Target, the bacterial ribosomal silencing factor RsfS: MTNLATKNSDNLREIILEGLSDGKASDLKVFEVRDLTTIADYMVIATGTSTRQVKALSQRVSTLVKDAGYLVHGIEGEIGYEWVLVDVGDVLVHIMHPDTRAFYQLERLWESHVGT

Starting antibody Fv: VH: DVQLQESGPSLVKPSQTLSLTCSVTGDPDSVYLISWIRKFPGNRLEYMGYVFVYGAPYYNPSLKSRISITRDTSKNQYYLDLNSVTTEDTATYYCANNSPPYWGQGTLVTVSA VL: DIVLTQSPATLSVTPGNSVSLSCRASQSIGDRLHWYQQKSHESPRLLIKYASTLESGIPSRFRGRGRGTRFRLSINSVETEDFGMYFCQQGLNRPFTFGGGTKLEIK

The site comprised loops at Arg34 to Asp41 and Gly89 to Asp90, a strand surface including Trp83, Leu85 and His94, and helical residues from Tyr104 to Trp110. Binder residues are marked heavy-chain or light-chain and numbered sequentially along each chain; unmarked residues are the target's. All structures and binding effects were computed, and only experiments could confirm them.

Candidate 1 changed heavy-chain proline 100 to glycine and light-chain aspartate 31 to valine. The proline had no stable contact, while the aspartate formed a salt bridge with Arg34. With both in place, predicted binding was weaker than for the starting design. The glycine stayed free and the valine only grazed Asn3 and Ala5, so the lost charge pair probably contributed.

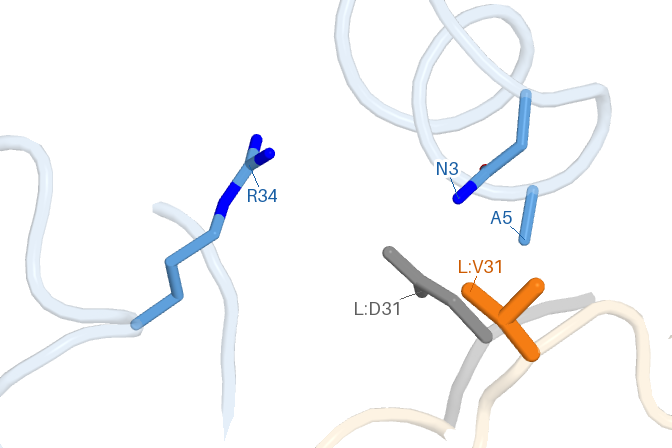
Light-chain aspartate 31 to valine near Asn3, Ala5 and Arg34, with the old side chain gray, the new one orange and target residues blue. These views use one predicted model apiece and draw its polar contacts as dashes; some don't hold up in repeat predictions, and the text doesn't count them.

Candidate 2 changed heavy-chain tyrosine 54 to valine, heavy-chain asparagine 98 to arginine and light-chain phenylalanine 96 to threonine. These had respectively rested against Trp83, hydrogen-bonded to Thr37 and covered Ile39. The binder was expected to bind much less tightly. The valine reached Trp83 and Tyr104, but the arginine only skimmed the target and the threonine left Ile39, suggesting a weakened hold on that loop.

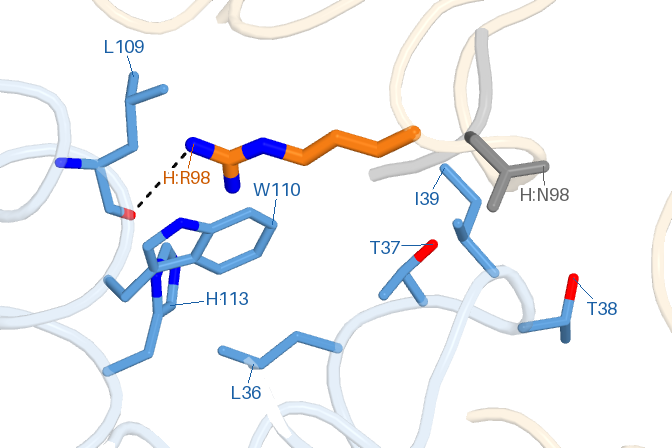
Heavy-chain asparagine 98 to arginine near Leu36, Thr37 and Trp110.

Candidate 3 changed heavy-chain valine 31 to isoleucine and heavy-chain phenylalanine 52 to proline. The valine had brushed Leu109, and the phenylalanine lay against Leu85 and Leu92. The pair was predicted to disfavor complex formation. The isoleucine kept the light touch, but the proline merely grazed Leu85, probably leaving these hydrophobic residues poorly covered.

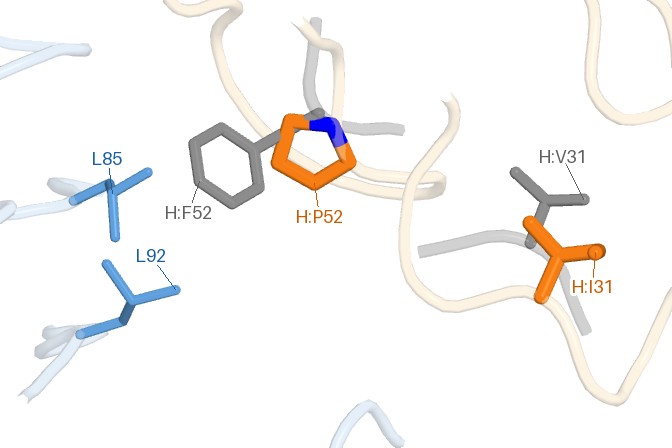
Heavy-chain phenylalanine 52 to proline and valine 31 to isoleucine, with Leu85 and Leu92.

Candidate 4 changed light-chain leucine 92 to isoleucine and light-chain arginine 94 to serine. The leucine had brushed Asp90; the arginine contacted His73 and Gly89 and paired with Asp87. Predicted binding was far weaker than for the running best. No reliable binding geometry emerged, though serine's inability to form a salt bridge was a plausible cause.

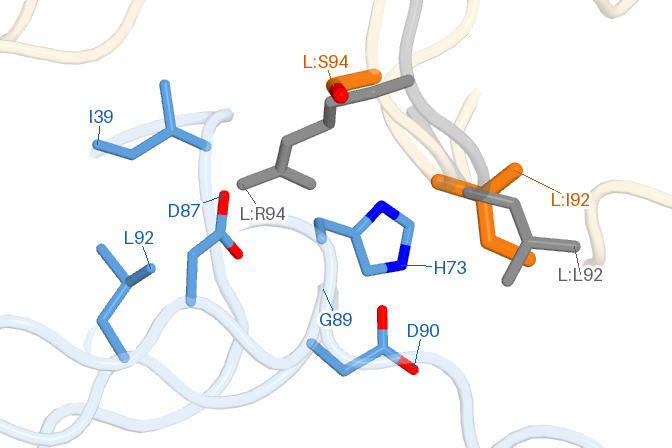
Light-chain arginine 94 to serine and leucine 92 to isoleucine, with His73, Asp87 and Asp90.

Candidate 5 changed heavy-chain valine 31 to serine, tyrosine 32 to isoleucine and phenylalanine 52 to valine. Valine had brushed Leu109, phenylalanine covered Leu85 and Leu92, and tyrosine hydrogen-bonded to His94 amid Met43, Leu106, Leu109 and Trp110. The binder was expected to bind less tightly. The serine lost contact, the isoleucine met Leu36, Met43 and Trp110, and the new valine shifted to His94 and Trp110. Removing both rings at once may have underfilled this hydrophobic surface.

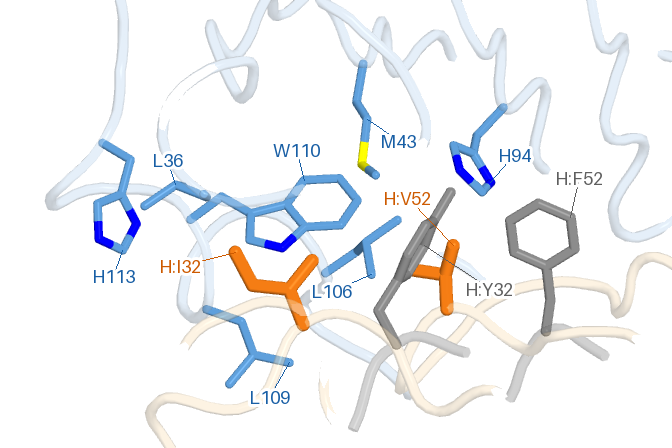
Heavy-chain tyrosine 32 to isoleucine and phenylalanine 52 to valine, with Met43, His94 and Trp110.

Candidate 6 changed heavy-chain serine 99 to methionine and light-chain tyrosine 50 to glutamate. The serine had hydrogen-bonded to the Leu36 backbone; the tyrosine lay against Arg34 and Thr38 and bonded to the Thr37 and Ala40 backbone. The substitutions were predicted to disfavor complex formation. The methionine reached Leu36, Trp110 and His113, and the glutamate paired with Arg34, apparently too little to replace the backbone hydrogen bonds.

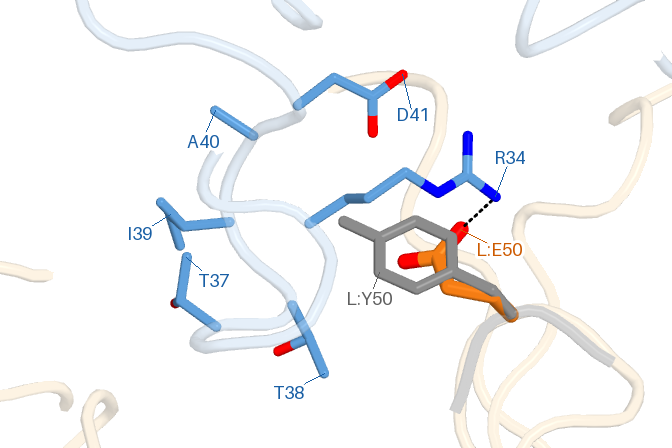
Light-chain tyrosine 50 to glutamate near Arg34, Thr37, Thr38 and Ala40.

Candidate 7 changed heavy-chain asparagine 98 to glutamine and light-chain arginine 32 to lysine. The asparagine had hydrogen-bonded to Thr37, and the arginine bridged Asp41 and Asp90 close to the like-charged Arg34. Predicted binding was stronger than for the running best, and both substitutions were carried forward. The glutamine kept the main-chain bond to Thr37 but not the side-chain bond, and the lysine kept the same charged neighbors. These contacts did not explain the gain.

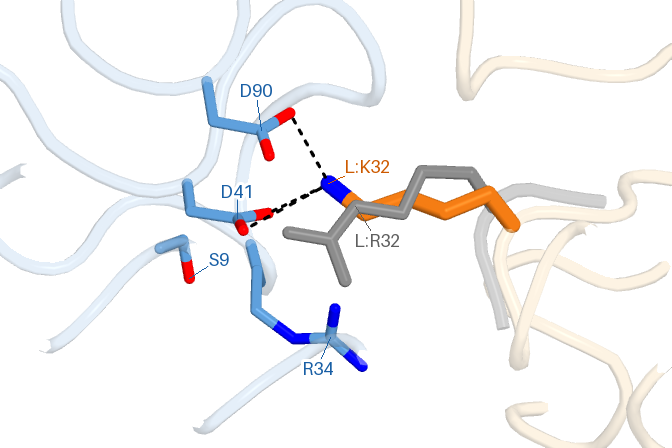
Light-chain arginine 32 to lysine near Arg34, Asp41 and Asp90.

Candidate 8 changed heavy-chain proline 57 to lysine and light-chain arginine 94 to aspartate. The proline had grazed Glu76; the arginine engaged His73, Asp87, Gly89 and now the Ile39 backbone. The binder was expected to bind much less tightly. The complex could not be modelled with confidence, but an aspartate facing Asp87 would plausibly turn attraction into repulsion.

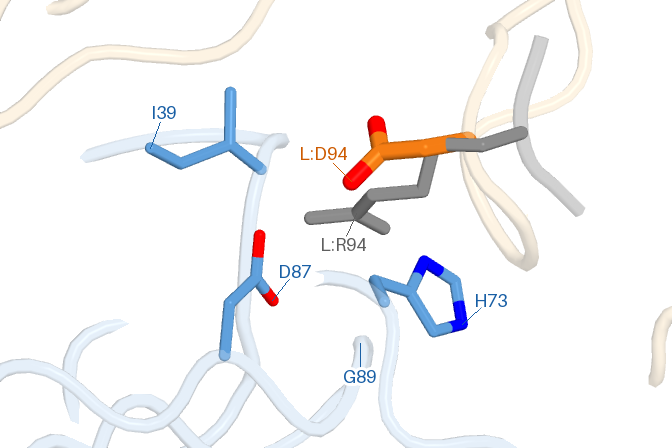
Light-chain arginine 94 to aspartate, with Ile39, His73, Asp87 and Gly89.

Candidate 9 changed heavy-chain glycine 55, which brushed Glu76 and Leu85, to valine, and light-chain arginine 94, the partner of Asp87, to histidine. The pair was predicted to disfavor complex formation. The valine settled against Glu76 and Trp83, while the histidine retained only His73. Shorter and mostly neutral, it probably could not replace arginine's salt bridge.

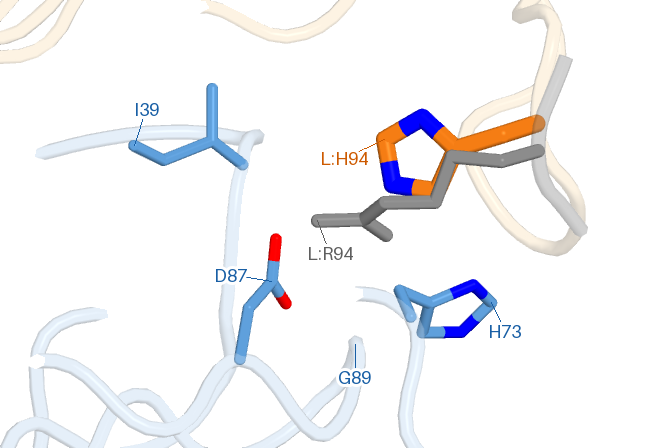
Light-chain arginine 94 to histidine near His73 and Asp87.

Candidate 10 changed heavy-chain glutamine 98 to leucine, light-chain aspartate 31 to tryptophan and light-chain tyrosine 50 to glycine. The glutamine had bonded to Thr37, the aspartate paired with Arg34, and the tyrosine engaged Arg34, Thr37 and Thr38. Predicted binding was weaker than for the running best. The leucine touched Thr37 and Ile39, the tryptophan Asn3, and the glycine nothing consistently. Nonpolar contact seemed a poor exchange for polar bonds along this loop.

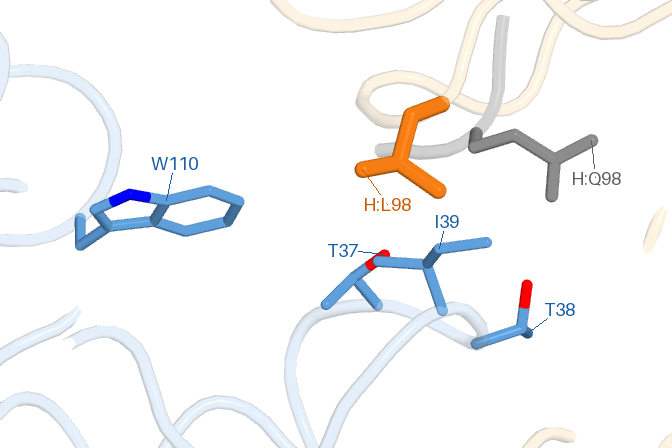
Heavy-chain glutamine 98 to leucine near Thr37, Ile39 and Trp110.

Candidate 11 changed heavy-chain tyrosine 32 to glycine, proline 57 to alanine and proline 100 to methionine. The tyrosine had filled the hydrophobic surface around His94, and the prolines grazed Glu76 and Leu36, respectively. The binder was expected to bind more tightly, and all three substitutions were kept. The new residues made little or no contact, but heavy-chain Phe52 gained His94, heavy-chain Val53 reached Tyr104, and heavy-chain Tyr54 formed a main-chain hydrogen bond with Trp83. Removing the ring may have let their loop, CDR-H2, seat more closely, although no substitution was tested alone.

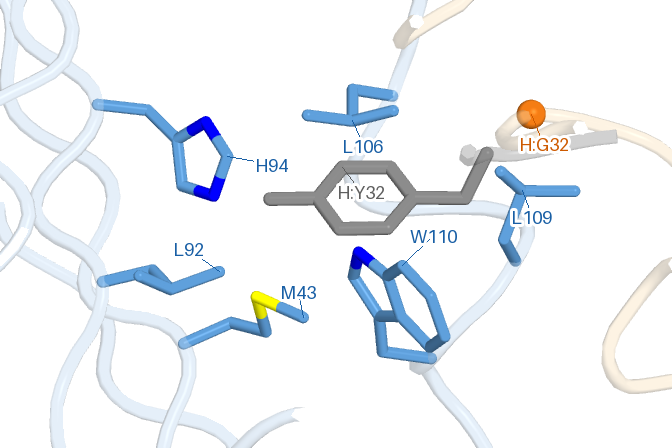
Heavy-chain tyrosine 32 to glycine near Met43, His94, Leu106 and Leu109.

Candidate 12 changed heavy-chain serine 30, which brushed Leu109, to proline, and light-chain histidine 34, which lay against Thr38, to leucine. The pair was predicted to strongly disfavor complex formation. The proline met His113 and the leucine kept Thr38, but heavy-chain Val53 lost Tyr104 and heavy-chain Tyr54 lost Met96 and its bond to Trp83. A shift in the seating of CDR-H2 may have been responsible.

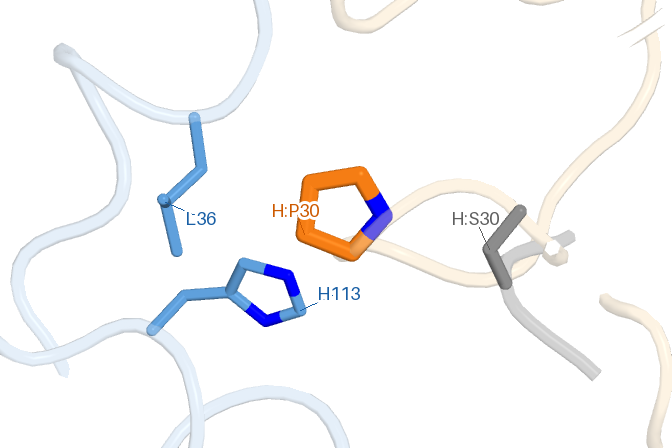
Heavy-chain serine 30 to proline near Leu36 and His113, with the old binder overlaid on the new pose.

Candidate 13 changed heavy-chain proline 101 to glutamine and light-chain leucine 92 to glycine. Neither old residue had a persistent target contact. Predicted binding was stronger than for the running best, and both were carried forward. The new residues also stayed clear of the target, so contacts offered no explanation; altered loop flexibility was one possibility.

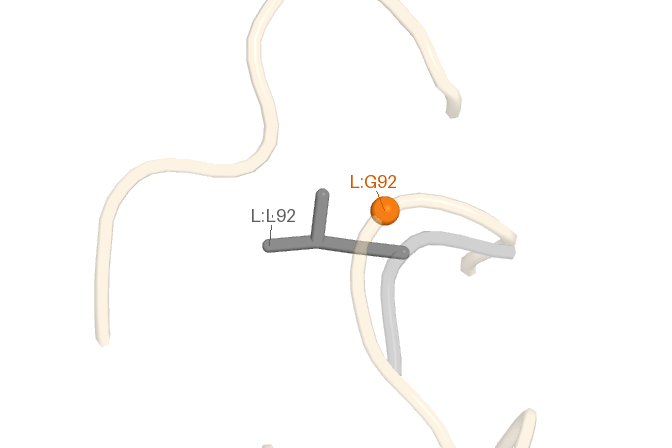
Light-chain leucine 92 to glycine, with no target residue near enough to draw.

Candidate 14 changed heavy-chain leucine 33 to tyrosine, heavy-chain serine 99 to threonine and light-chain lysine 32 to arginine. These had respectively covered Ile39, brushed Leu36 and Thr37, and bridged Asp41 and Asp90. The binder was expected to bind about as tightly, and the running best was retained. The tyrosine kept Ile39 and bonded to Thr37, the threonine brushed Leu36, and the arginine kept the salt bridges but approached Arg34. Small gains and costs may have cancelled.

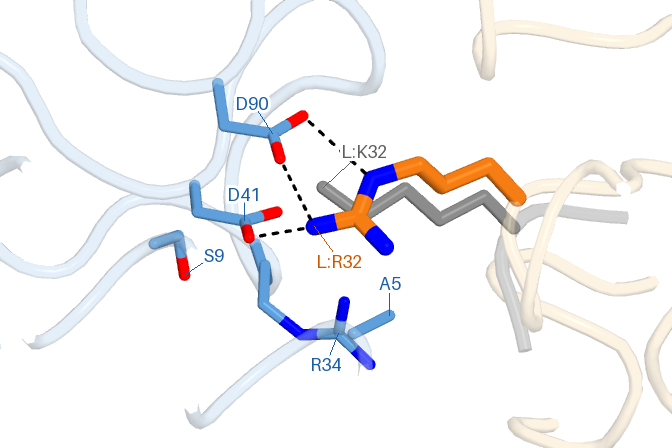
Light-chain lysine 32 to arginine near Ala5, Arg34, Asp41 and Asp90.

Candidate 15 changed heavy-chain aspartate 29 to histidine and phenylalanine 52 to tyrosine. The aspartate had grazed Leu109, and the phenylalanine now nestled among Met43, Leu85, Leu92, His94 and Leu106. The pair was predicted to strongly disfavor complex formation. The histidine still grazed Leu109. The tyrosine bonded to His94 and reached Trp110 but lost Met43, Leu92 and Leu106, while heavy-chain Tyr54 lost its bond to Trp83. The added hydroxyl probably fitted this largely nonpolar pocket poorly.

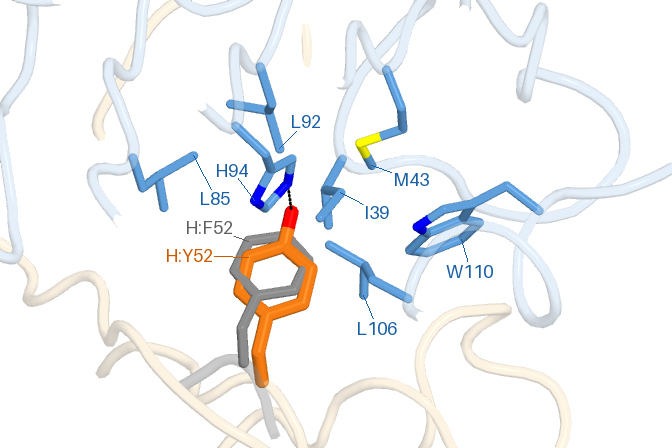
Heavy-chain phenylalanine 52 to tyrosine among Met43, Leu85, Leu92, His94 and Leu106.

Candidate 16 changed heavy-chain serine 30 to isoleucine and glycine 55 to serine. They had lightly touched Leu109 and Trp83, respectively. Predicted binding was far weaker than for the running best. The isoleucine lost contact, and although the new serine hydrogen-bonded to Trp83, heavy-chain Tyr54 lost its bonds to Trp83 and His94. The loop may depend on glycine's backbone freedom.

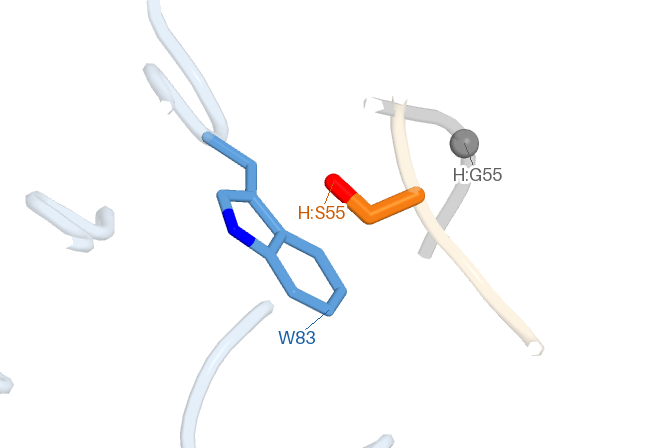
Heavy-chain glycine 55 to serine beside Trp83.

Candidate 17 changed heavy-chain valine 31 to phenylalanine and tyrosine 54 to serine. The valine had brushed Leu109; the tyrosine hydrogen-bonded to Trp83 and His94 and lay against both, as well as Met96, Tyr104 and Leu106. The binder was expected to bind less tightly. The phenylalanine found no lasting partner, and the serine kept only nonbonded contact with Trp83 and Tyr104, probably being too small to span the patch.

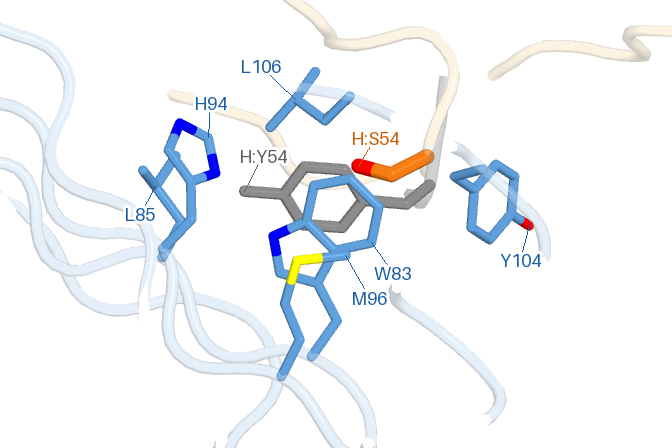
Heavy-chain tyrosine 54 to serine near Trp83, His94, Met96 and Tyr104.

Candidate 18 changed heavy-chain valine 31, at the edge of Leu109, to methionine, and heavy-chain tyrosine 54, in the patch around Trp83, to aspartate. The pair was predicted to strongly disfavor complex formation. The methionine grazed Leu109, while the aspartate lost Trp83 and His94 and sat against Met96, Tyr104 and Leu106. Placing a charge among these hydrophobic residues probably compounded the loss of the ring.

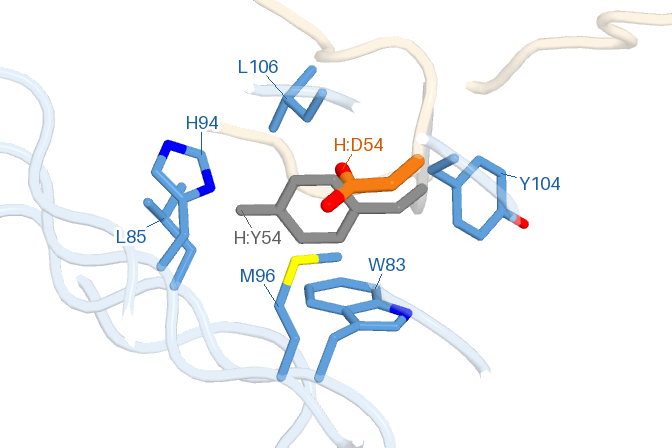
Heavy-chain tyrosine 54 to aspartate near Met96, Tyr104 and Leu106.

The best design overall was candidate 13, which included the substitutions of candidates 7 and 11. It was predicted to bind far better than the starting design, through a confidently modelled interface.

Final sequence: VH: DVQLQESGPSLVKPSQTLSLTCSVTGDPDSVGLISWIRKFPGNRLEYMGYVFVYGAAYYNPSLKSRISITRDTSKNQYYLDLNSVTTEDTATYYCANQSMQYWGQGTLVTVSA VL: DIVLTQSPATLSVTPGNSVSLSCRASQSIGDKLHWYQQKSHESPRLLIKYASTLESGIPSRFRGRGRGTRFRLSINSVETEDFGMYFCQQGGNRPFTFGGGTKLEIK

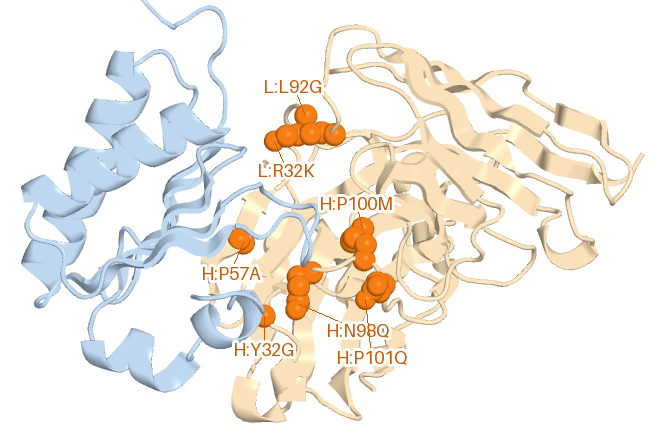
The final complex, with the target pale blue, the binder pale orange and side chains that differ from the start as orange spheres.

Because substitutions always came in groups, preferences at single positions remained inferences. On the hydrophobic surface of RsfS, the predictions favored heavy-chain Phe52 near Met43, Leu85 and Leu92, and heavy-chain Tyr54 across Trp83, His94 and Tyr104, with glycine at heavy-chain positions 32 and 55. At the acidic residues they favored positive side chains: light-chain Arg94 for Asp87, and lysine or possibly arginine at light-chain position 32 for Asp41 and Asp90. Along the Arg34 loop they favored light-chain Asp31 for Arg34, light-chain Tyr50 and heavy-chain Gln98 for hydrogen bonds to Thr37, and hydrophobic cover for Ile39 from heavy-chain Leu33 and light-chain Phe96. They weighed against shrinking either CDR-H2 ring, adding a hydroxyl at heavy-chain position 52 or a negative charge at 54, placing proline or isoleucine at heavy-chain position 30, and removing the positive charge opposite Asp87.